# Designing a nanobody against L-rhamnose mutarotase

The surface this nanobody covers on bacterial L-rhamnose mutarotase has two main parts. One is a helical region where methionines and aromatic rings lie near charged side chains, and the other is a neighbouring loop rich in polar residues and tryptophans. All structures and outcomes here come from computational prediction, so they are plausible estimates rather than measurements.

Target sequence: MKRIAEIIRVKKDRLSEYVKLHNNIPDEVLVEIKKANISNYSIFLDKETLFAYFEYTGDDFERDMSRMAKSEIIKIWWRKTDLCQEPFLDRDQGDWWKKLEQVFLWSK

Starting nanobody: EVKLVESGGGLVQPGGSLRLSCAASGSISDFAQMGWYRQTPGKQRDLVADITSDGSTNYGDSVKGRFTISRDNTKNTVYLQMNSLKPEDTAVYYCYGPFQFGLSYWGQGTQVTVSS

A model of the two together, with the target as the first chain:
Amino acid sequence: MKRIAEIIRVKKDRLSEYVKLHNNIPDEVLVEIKKANISNYSIFLDKETLFAYFEYTGDDFERDMSRMAKSEIIKIWWRKTDLCQEPFLDRDQGDWWKKLEQVFLWSK
Amino acid sequence: EVKLVESGGGLVQPGGSLRLSCAASGSISDFAQMGWYRQTPGKQRDLVADITSDGSTNYGDSVKGRFTISRDNTKNTVYLQMNSLKPEDTAVYYCYGPFQFGLSYWGQGTQVTVSS
């Protein structure tokens, strides 16, 4: 299992739009996320910073994400959320979200 | 499968201009942004410019005012207009497009050489 945390900025003038999008997320998007072996997916907001956490339970992360990225439902969804977001400049090259380092885990 | 193919590199004199093109086999609208990095031997890739799907642009400090990134959805292509080229701009230029969850696609690179 992989535990992934990432951050990105939300554009100040699109913050309400971003929140409304996630209050009305299509079930078809959630089905595709589940098919990609993603679970416990949450997004938190502090000021203009979005903090995402999710767990991946598959055996080939890049393959599963690549398969999800081919879905037209997912592409339409990401096009909407991407317009609301602004990436951090110090993110890894080519990434949209900035990856965070895990410094502690307690799994009882 | 998405492929990114760069073109337009070459040899140019200092002060000259080049226009790079990046064509995608998929739709460029599928990417959160598209852009260009450049790399000189022995160094990390540096951001040159990027453009989001809604047209917002960002430039590396060393190219601001000299380079212009643009996109043409009808030709499914992203362009980098490079003006007032300097020897320091000599590098391999890579087109890229990020997706979500750490996915990104890169071209194979095109050489730009600025020398007299």
């Amino acid at each position: 299992m992989k535990r992934i945390a990432e951050i990105i900025r939300v554009k100040k003038d699109r913050l309400s739009e971003y929140v409304k999008l996630h209050n009305n997320i299509p079930d078809e998007v959630l089905v595709e996320i589940k098919k990609a072996n993603i679970s416990n997916y949450s997004i938190f907001l502090d000021k203009e910073t979005l903090f995402a956490y999710f767990e991946y339970t598959g055996d080939d992360f890049e393959r599963d994400m690549s398969r999800m990225a081919k879905s037209e439902i997912i592409k339409i969804w990401w096009r909407k959320t991407d317009l609301c977001q602004e990436p951090f400049l110090d993110r890894d090259q080519g990434d949209w979200w900035k990856k965070l380092e895990q410094v502690f885990l307690w799994s009882k | 499968e998405v492929k990114l193919v760069e073109s337009g590199g070459g040899l140019v004199q200092p002060g000259g201009s080049l226009r790079l093109s990046c064509a995608a086999s998929g739709s460029i609208s599928d990417f959160a942004q598209m852009g260009w990095y450049r790399q000189t031997p022995g160094k990390q890739r540096d951001l040159v410019a990027d453009i989001t799907s809604d047209g917002s642009t960002n430039y590396g400090d060393s190219v601001k005012g000299r380079f212009t990134i643009s996109r043409d959805n009808t030709k499914n292509t992203v362009y980098l207009q490079m003006n007032s080229l300097k020897p320091e701009d000599t590098a391999v230029y890579y087109c890229y497009g990020p997706f979500q969850f750490g996915l990104s696609y890169w071209g194979q690179g095109t050489q730009v050489t600025v020398s007299s």

Residues are numbered sequentially along each chain, not by an antibody scheme. CDR1, CDR2 and CDR3 are the binder's variable loops. Each mutant is made from, and compared with, the current lead, the best design so far.

## 1. S29L

What happens when the binder's small, polar Ser29 in CDR1 becomes leucine?

Result: The mutant ranks higher and becomes the current lead. Serine only grazes the target's Arg79, whereas leucine rests against it, and the binder's Gln100 gains a hydrogen bond to target Gln85. Arginine has a hydrocarbon stem beneath its charged tip, which plausibly suits a nonpolar neighbour.

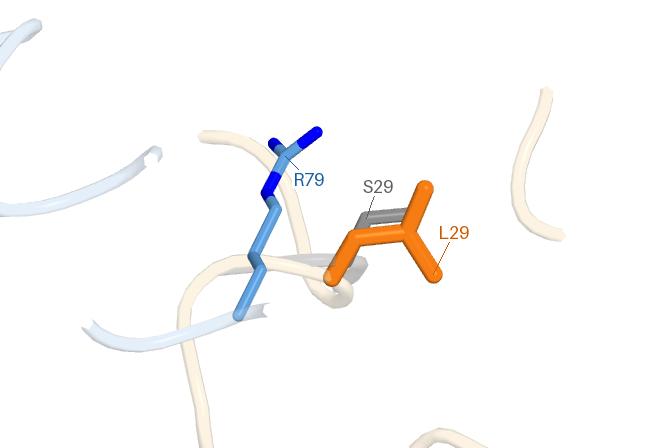
S29L beside target Arg79, with the old side chain gray, the new one orange and target residues blue, as in all the close-ups. Dashes in these pictures mark polar contacts in a single prediction; the text goes by what most predictions agree on, which may be fewer bonds.

## 2. S104Q

How does a longer polar side chain fare in place of the binder's Ser104 in CDR3?

Result: The change is predicted to improve binding and is carried forward. Glutamine keeps serine's contact with target Gly94 and adds hydrogen bonds to Asp95 and the backbone of Gln93. Its extra length probably brings the amide within reach of partners that serine misses.

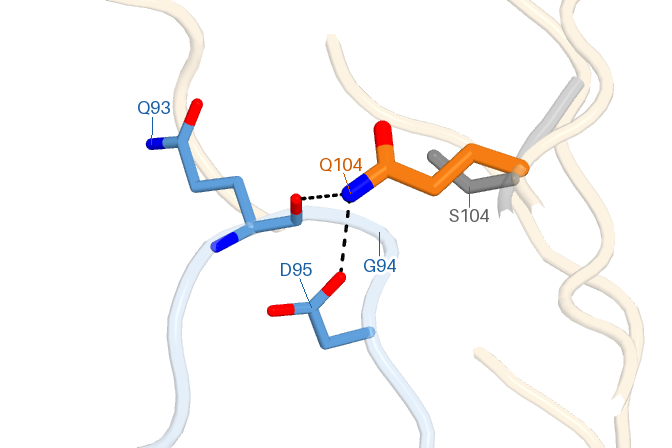
S104Q with target Gln93, Gly94 and Asp95.

## 3. F99A

What follows from trimming the binder's Phe99 in CDR3 to alanine?

Result: The ranking is about the same, and the current lead stays. Phenylalanine lies against target Ala69 and Trp78, while alanine just brushes Trp78 and Trp96. The binder's Leu103 now meets Trp78, which may compensate. A hydrogen bond that the lead makes from binder Ser27 to target Arg79 also disappears, at no evident cost.

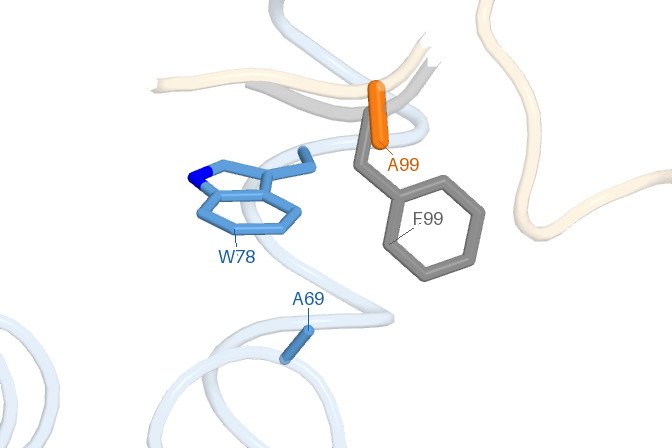
F99A with target Ala69 and Trp78.

## 4. F101Y

What does adding a hydroxyl to the binder's Phe101 in CDR3 do?

Result: This mutant ranks lower. Phenylalanine sits in a hydrophobic pocket formed by target Ile38, Tyr41, Phe54, Met65, Met68 and Trp78. Tyrosine keeps most of that packing and hydrogen-bonds to Tyr41, but binder Ser27 and Gln100 lose their bonds to target Arg79 and Gln85. The new bond may not repay the cost of burying a polar group.

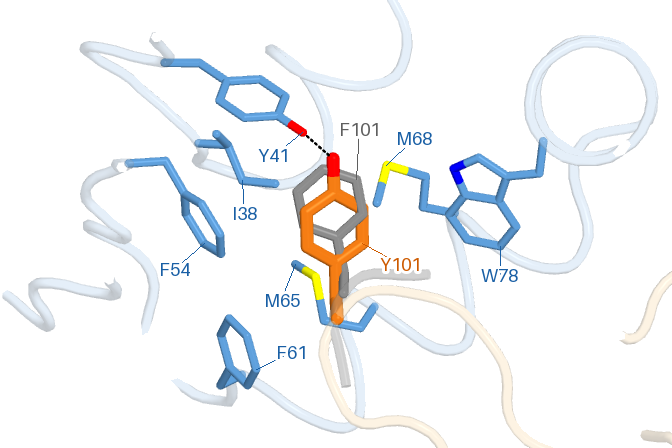
F101Y among target Ile38, Tyr41, Phe54, Phe61, Met65, Met68 and Trp78.

## 5. D54N

How does the design respond when the binder's Asp54 in CDR2 becomes a neutral asparagine?

Result: Predicted binding is impaired. Aspartate forms a salt bridge with target Lys11, which asparagine scarcely reaches, and the binder's Ser27 loses its bond to target Arg79. Since the two side chains are nearly the same shape, the missing charge is the likely cause.

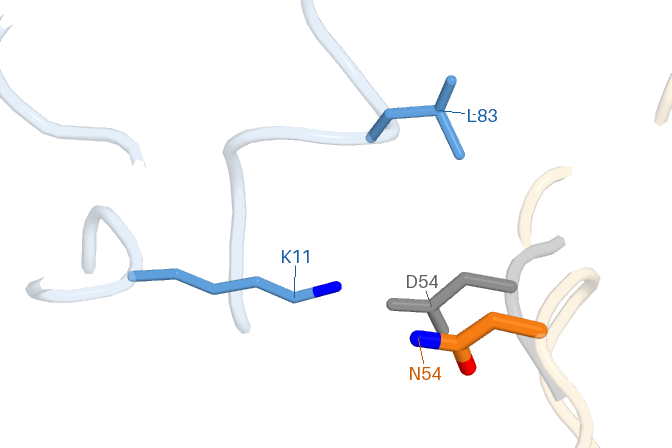
D54N with target Lys11 and Leu83.

## 6. F101L

What if the binder's Phe101 becomes leucine, nonpolar but without a ring?

Result: The mutant ranks below the current lead. Leucine still contacts target Phe54, Met65, Met68 and Trp78, but no longer Ile38 or Tyr41. Being hydrophobic seems insufficient if the side chain leaves part of the pocket unfilled.

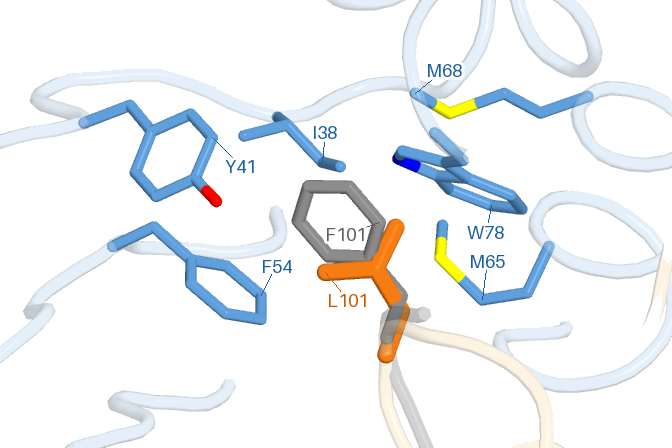
F101L among target Ile38, Tyr41, Phe54, Met65, Met68 and Trp78.

## 7. Y96D

How does aspartate fare in place of the binder's Tyr96, at the base of CDR3?

Result: It ranks far lower, and the complex cannot be modelled with confidence. Tyrosine lies against target Gly94, whose lack of a side chain lets a ring approach the backbone. That modest contact hardly explains so large a drop, so the tyrosine may also support the binder's own loop.

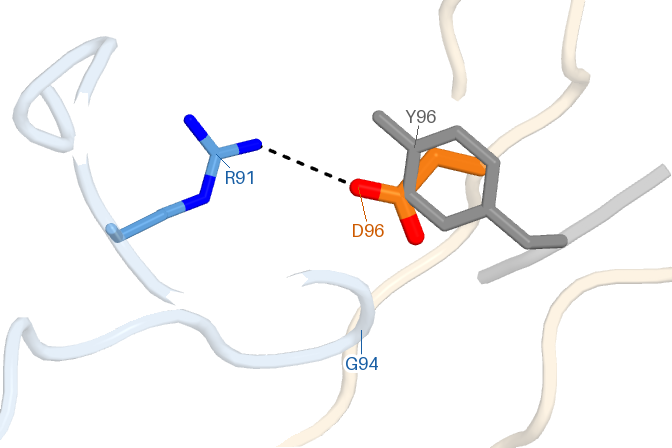
Y96D with target Arg91 and Gly94.

## 8. F99W

What comes of enlarging the binder's Phe99 to tryptophan?

Result: The change is predicted to impair binding. Tryptophan keeps the contacts with target Ala69 and Trp78 and also reaches Lys75. However, binder Gln100 loses its bond to target Gln85, and binder Leu103 leaves target Ser66. Given that alanine is tolerated here, extra bulk appears to offer little while disturbing its CDR3 neighbours.

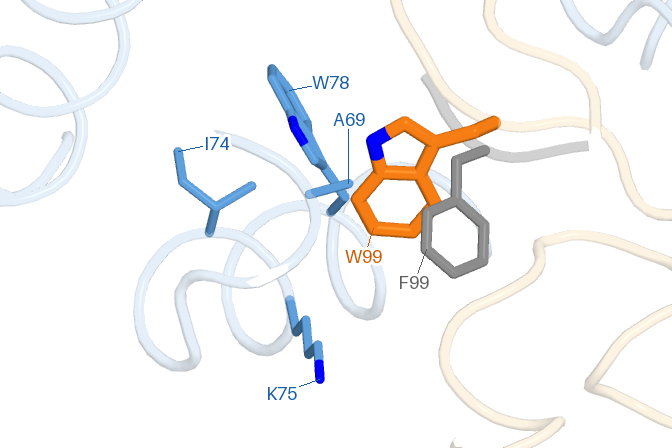
F99W with target Ala69, Ile74, Lys75 and Trp78.

## 9. F101I

What is the effect of isoleucine at the binder's position 101?

Result: The mutant ranks far lower, with no reliable placement on the target, so its contacts cannot be read. Isoleucine lacks the ring that fills the pocket and, unlike leucine, branches right beside the backbone. That shape may fit the pocket, or the loop, particularly badly.

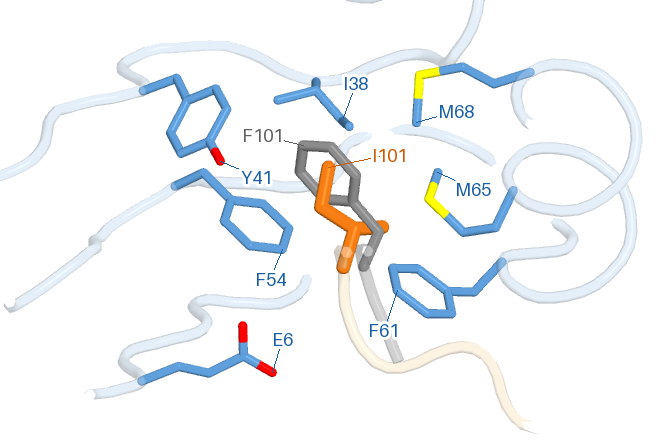
F101I with target Glu6, Ile38, Tyr41, Phe54, Phe61, Met65 and Met68.

## 10. Q104V

What happens when the binder's Gln104 gives way to a short, nonpolar valine?

Result: Valine ranks lower. It still touches target Gly94, but its side chain cannot make glutamine's hydrogen bonds to Gln93 and Asp95. The bonds from binder Ser27 and Gln100 to target Arg79 and Gln85 go too. Both serine and valine trail glutamine, suggesting that this site rewards length and polarity together.

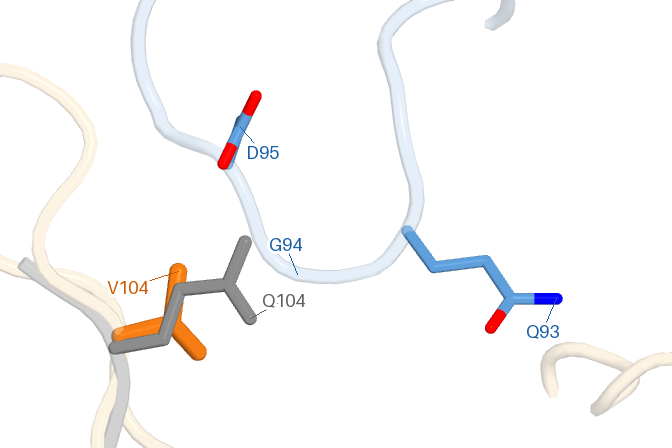
Q104V with target Gln93, Gly94 and Asp95.

## 11. L103P

How does CDR3 respond to proline in place of the binder's Leu103?

Result: Binding is predicted to suffer. Leucine covers target Met65 and Ser66, while proline retains only Met65. Binder Gln100 gains a hydrogen bond to target Thr81, but binder Phe101 slips away from target Ile38 and Met65, and the Ser27 bond to target Arg79 is lost. Proline's constrained backbone probably reshapes the loop and unseats the ring.

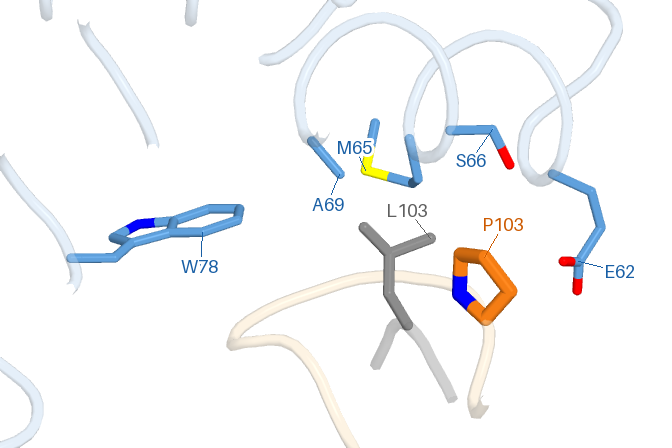
L103P with target Glu62, Met65, Ser66, Ala69 and Trp78.

## 12. D30Q

What does replacing the binder's Asp30 in CDR1 with a longer, uncharged glutamine do?

Result: The current lead ranks higher and is kept. Aspartate forms salt bridges with target Lys75 and Arg79, whereas glutamine merely leans on Lys75. Binder Ser27 also loses its bond to Arg79. This positive patch on the target evidently favors a negative partner.

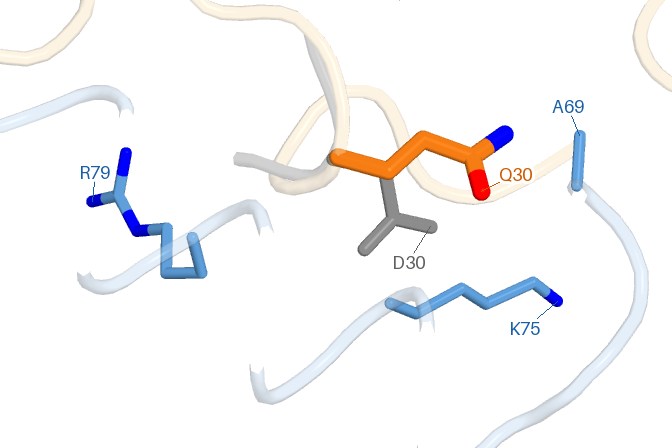
D30Q with target Ala69, Lys75 and Arg79.

## 13. L29F

What if the binder's Leu29 becomes an aromatic phenylalanine?

Result: The ranking falls steeply. The ring lies on target Lys75 instead of Arg79, while the packing of binder Asp30 shifts the opposite way. Binder Ser27 and Gln100 lose their bonds to target Arg79 and Gln85. The larger side chain seems to force a less favorable arrangement of CDR1.

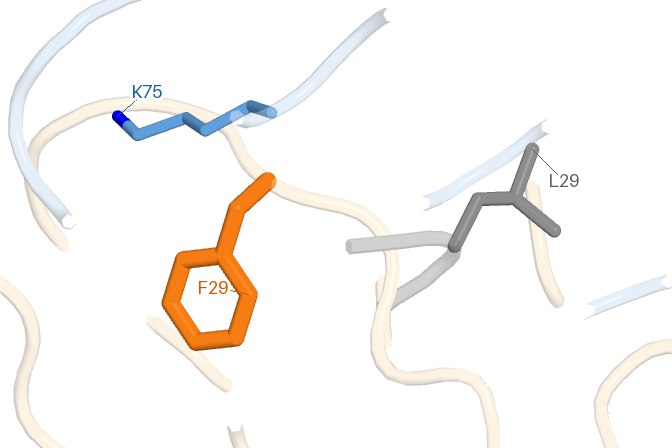
L29F with target Lys75, the old binder laid onto the new pose.

## 14. P98K

How does a long, positive lysine fare in place of the binder's Pro98 in CDR3?

Result: It ranks far lower and yields no trustworthy model of the complex. Proline sits against target Asp95 and Trp96. Although lysine could in principle pair with that aspartate, there may be too little room for it.

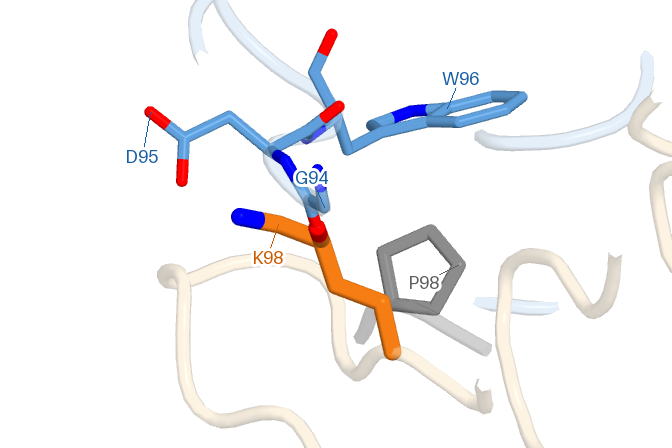
P98K with target Gly94, Asp95 and Trp96.

## 15. P98A

And what if the binder's Pro98 becomes alanine?

Result: Predicted binding improves, and this mutant becomes the current lead. Alanine only skims target Gly94, Asp95 and Trp96. Elsewhere, binder Tyr105 gains a hydrogen bond to target Ser66, while binder Phe99 leaves target Ala69. Alanine's own contacts do not explain the gain. Perhaps a small residue without proline's constraint lets CDR3 settle better.

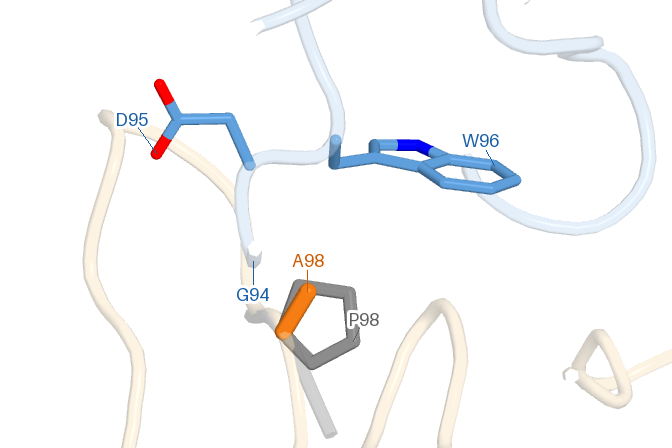
P98A with target Gly94, Asp95 and Trp96.

## 16. L29R

What follows from placing a positively charged arginine at the binder's position 29?

Result: This mutant ranks far below the current lead, and its position on the target is uncertain. Leucine now only lightly touches target Arg79, so lost packing is an unlikely explanation. Arginine would bring bulk and positive charge near target Lys75 and Arg79, making crowding or repulsion plausible.

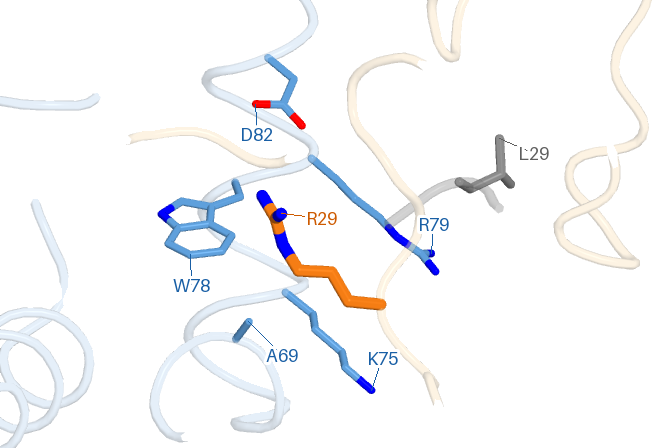
L29R laid onto the earlier design's pose, with target Ala69, Lys75, Trp78, Arg79 and Asp82.

## 17. L29I

How does isoleucine compare with its isomer, the binder's Leu29?

Result: The two rank about level, so leucine stays. Isoleucine sits more fully against target Arg79, but binder Ser27 loses its bond to that residue. Across the variants at this position, a medium-sized aliphatic side chain appears to be what matters.

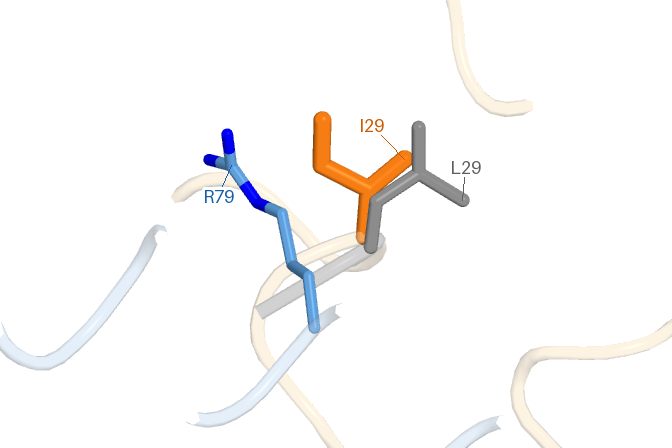
L29I beside target Arg79.

## 18. Q33A

What happens when the binder's Gln33 in CDR1 is shortened to alanine?

Result: Predicted binding is essentially unchanged, and the current lead is retained. Alanine keeps the contact with target Trp96 but gives up glutamine's hydrogen bond to Arg91. That bond seems to add little, perhaps because water can satisfy the same groups.

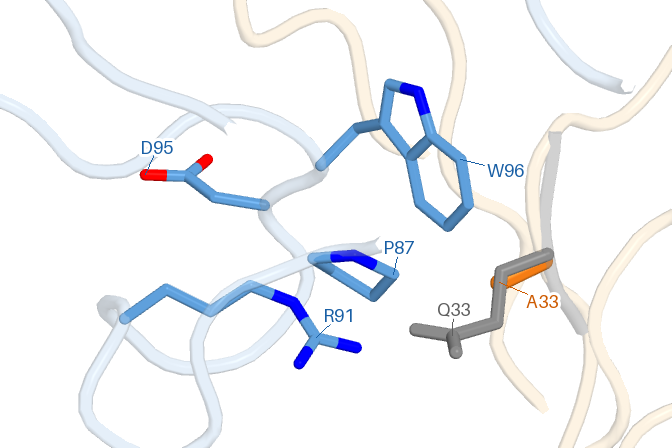
Q33A with target Pro87, Arg91, Asp95 and Trp96.

## The final design

The best design overall carries S29L, S104Q and P98A. It ranks far higher than the starting nanobody, and its interface is predicted with confidence.

Final sequence: EVKLVESGGGLVQPGGSLRLSCAASGSILDFAQMGWYRQTPGKQRDLVADITSDGSTNYGDSVKGRFTISRDNTKNTVYLQMNSLKPEDTAVYYCYGAFQFGLQYWGQGTQVTVSS

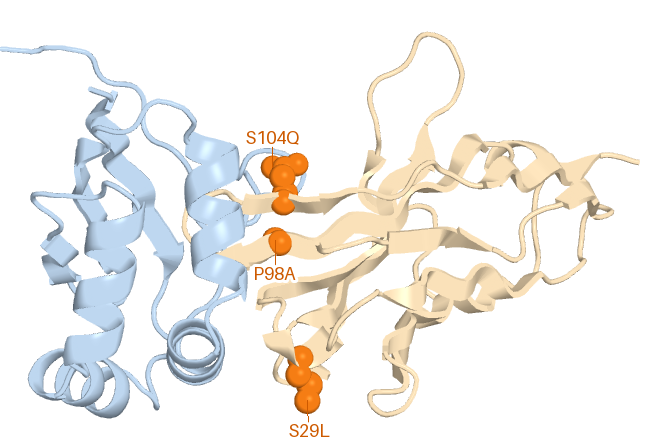
The whole final complex, with the target pale blue, the binder pale orange and the side chains that differ from the start as orange spheres.

## What this target wants

The predictions favor phenylalanine at binder position 101, filling the pocket of target Ile38, Tyr41, Phe54, Met65, Met68 and Trp78. Tyrosine, leucine and especially isoleucine all rank lower. Around this anchor, they favor binder Leu103 over proline, Tyr96 over aspartate, and a small alanine at 98 over proline or, above all, lysine. Binder Gln104 supplies the polar reach to target Gln93 and Asp95. Binder Gln100 hydrogen-bonds to target Asp82, Gln85 and Trp97, though no mutant tests it directly.

Outside CDR3, the predictions favor negative charge at binder positions 30 and 54, facing target Lys75 and Arg79 at the first and Lys11 at the second. Binder position 29 does best with leucine or isoleucine, and much worse with phenylalanine or arginine. Binder positions 33 and 99 each tolerate alanine, while tryptophan at 99 is best avoided. An added contact is no guarantee of a higher ranking: the predictions favor side chains that fit while leaving the pocket anchor and the salt bridges in place.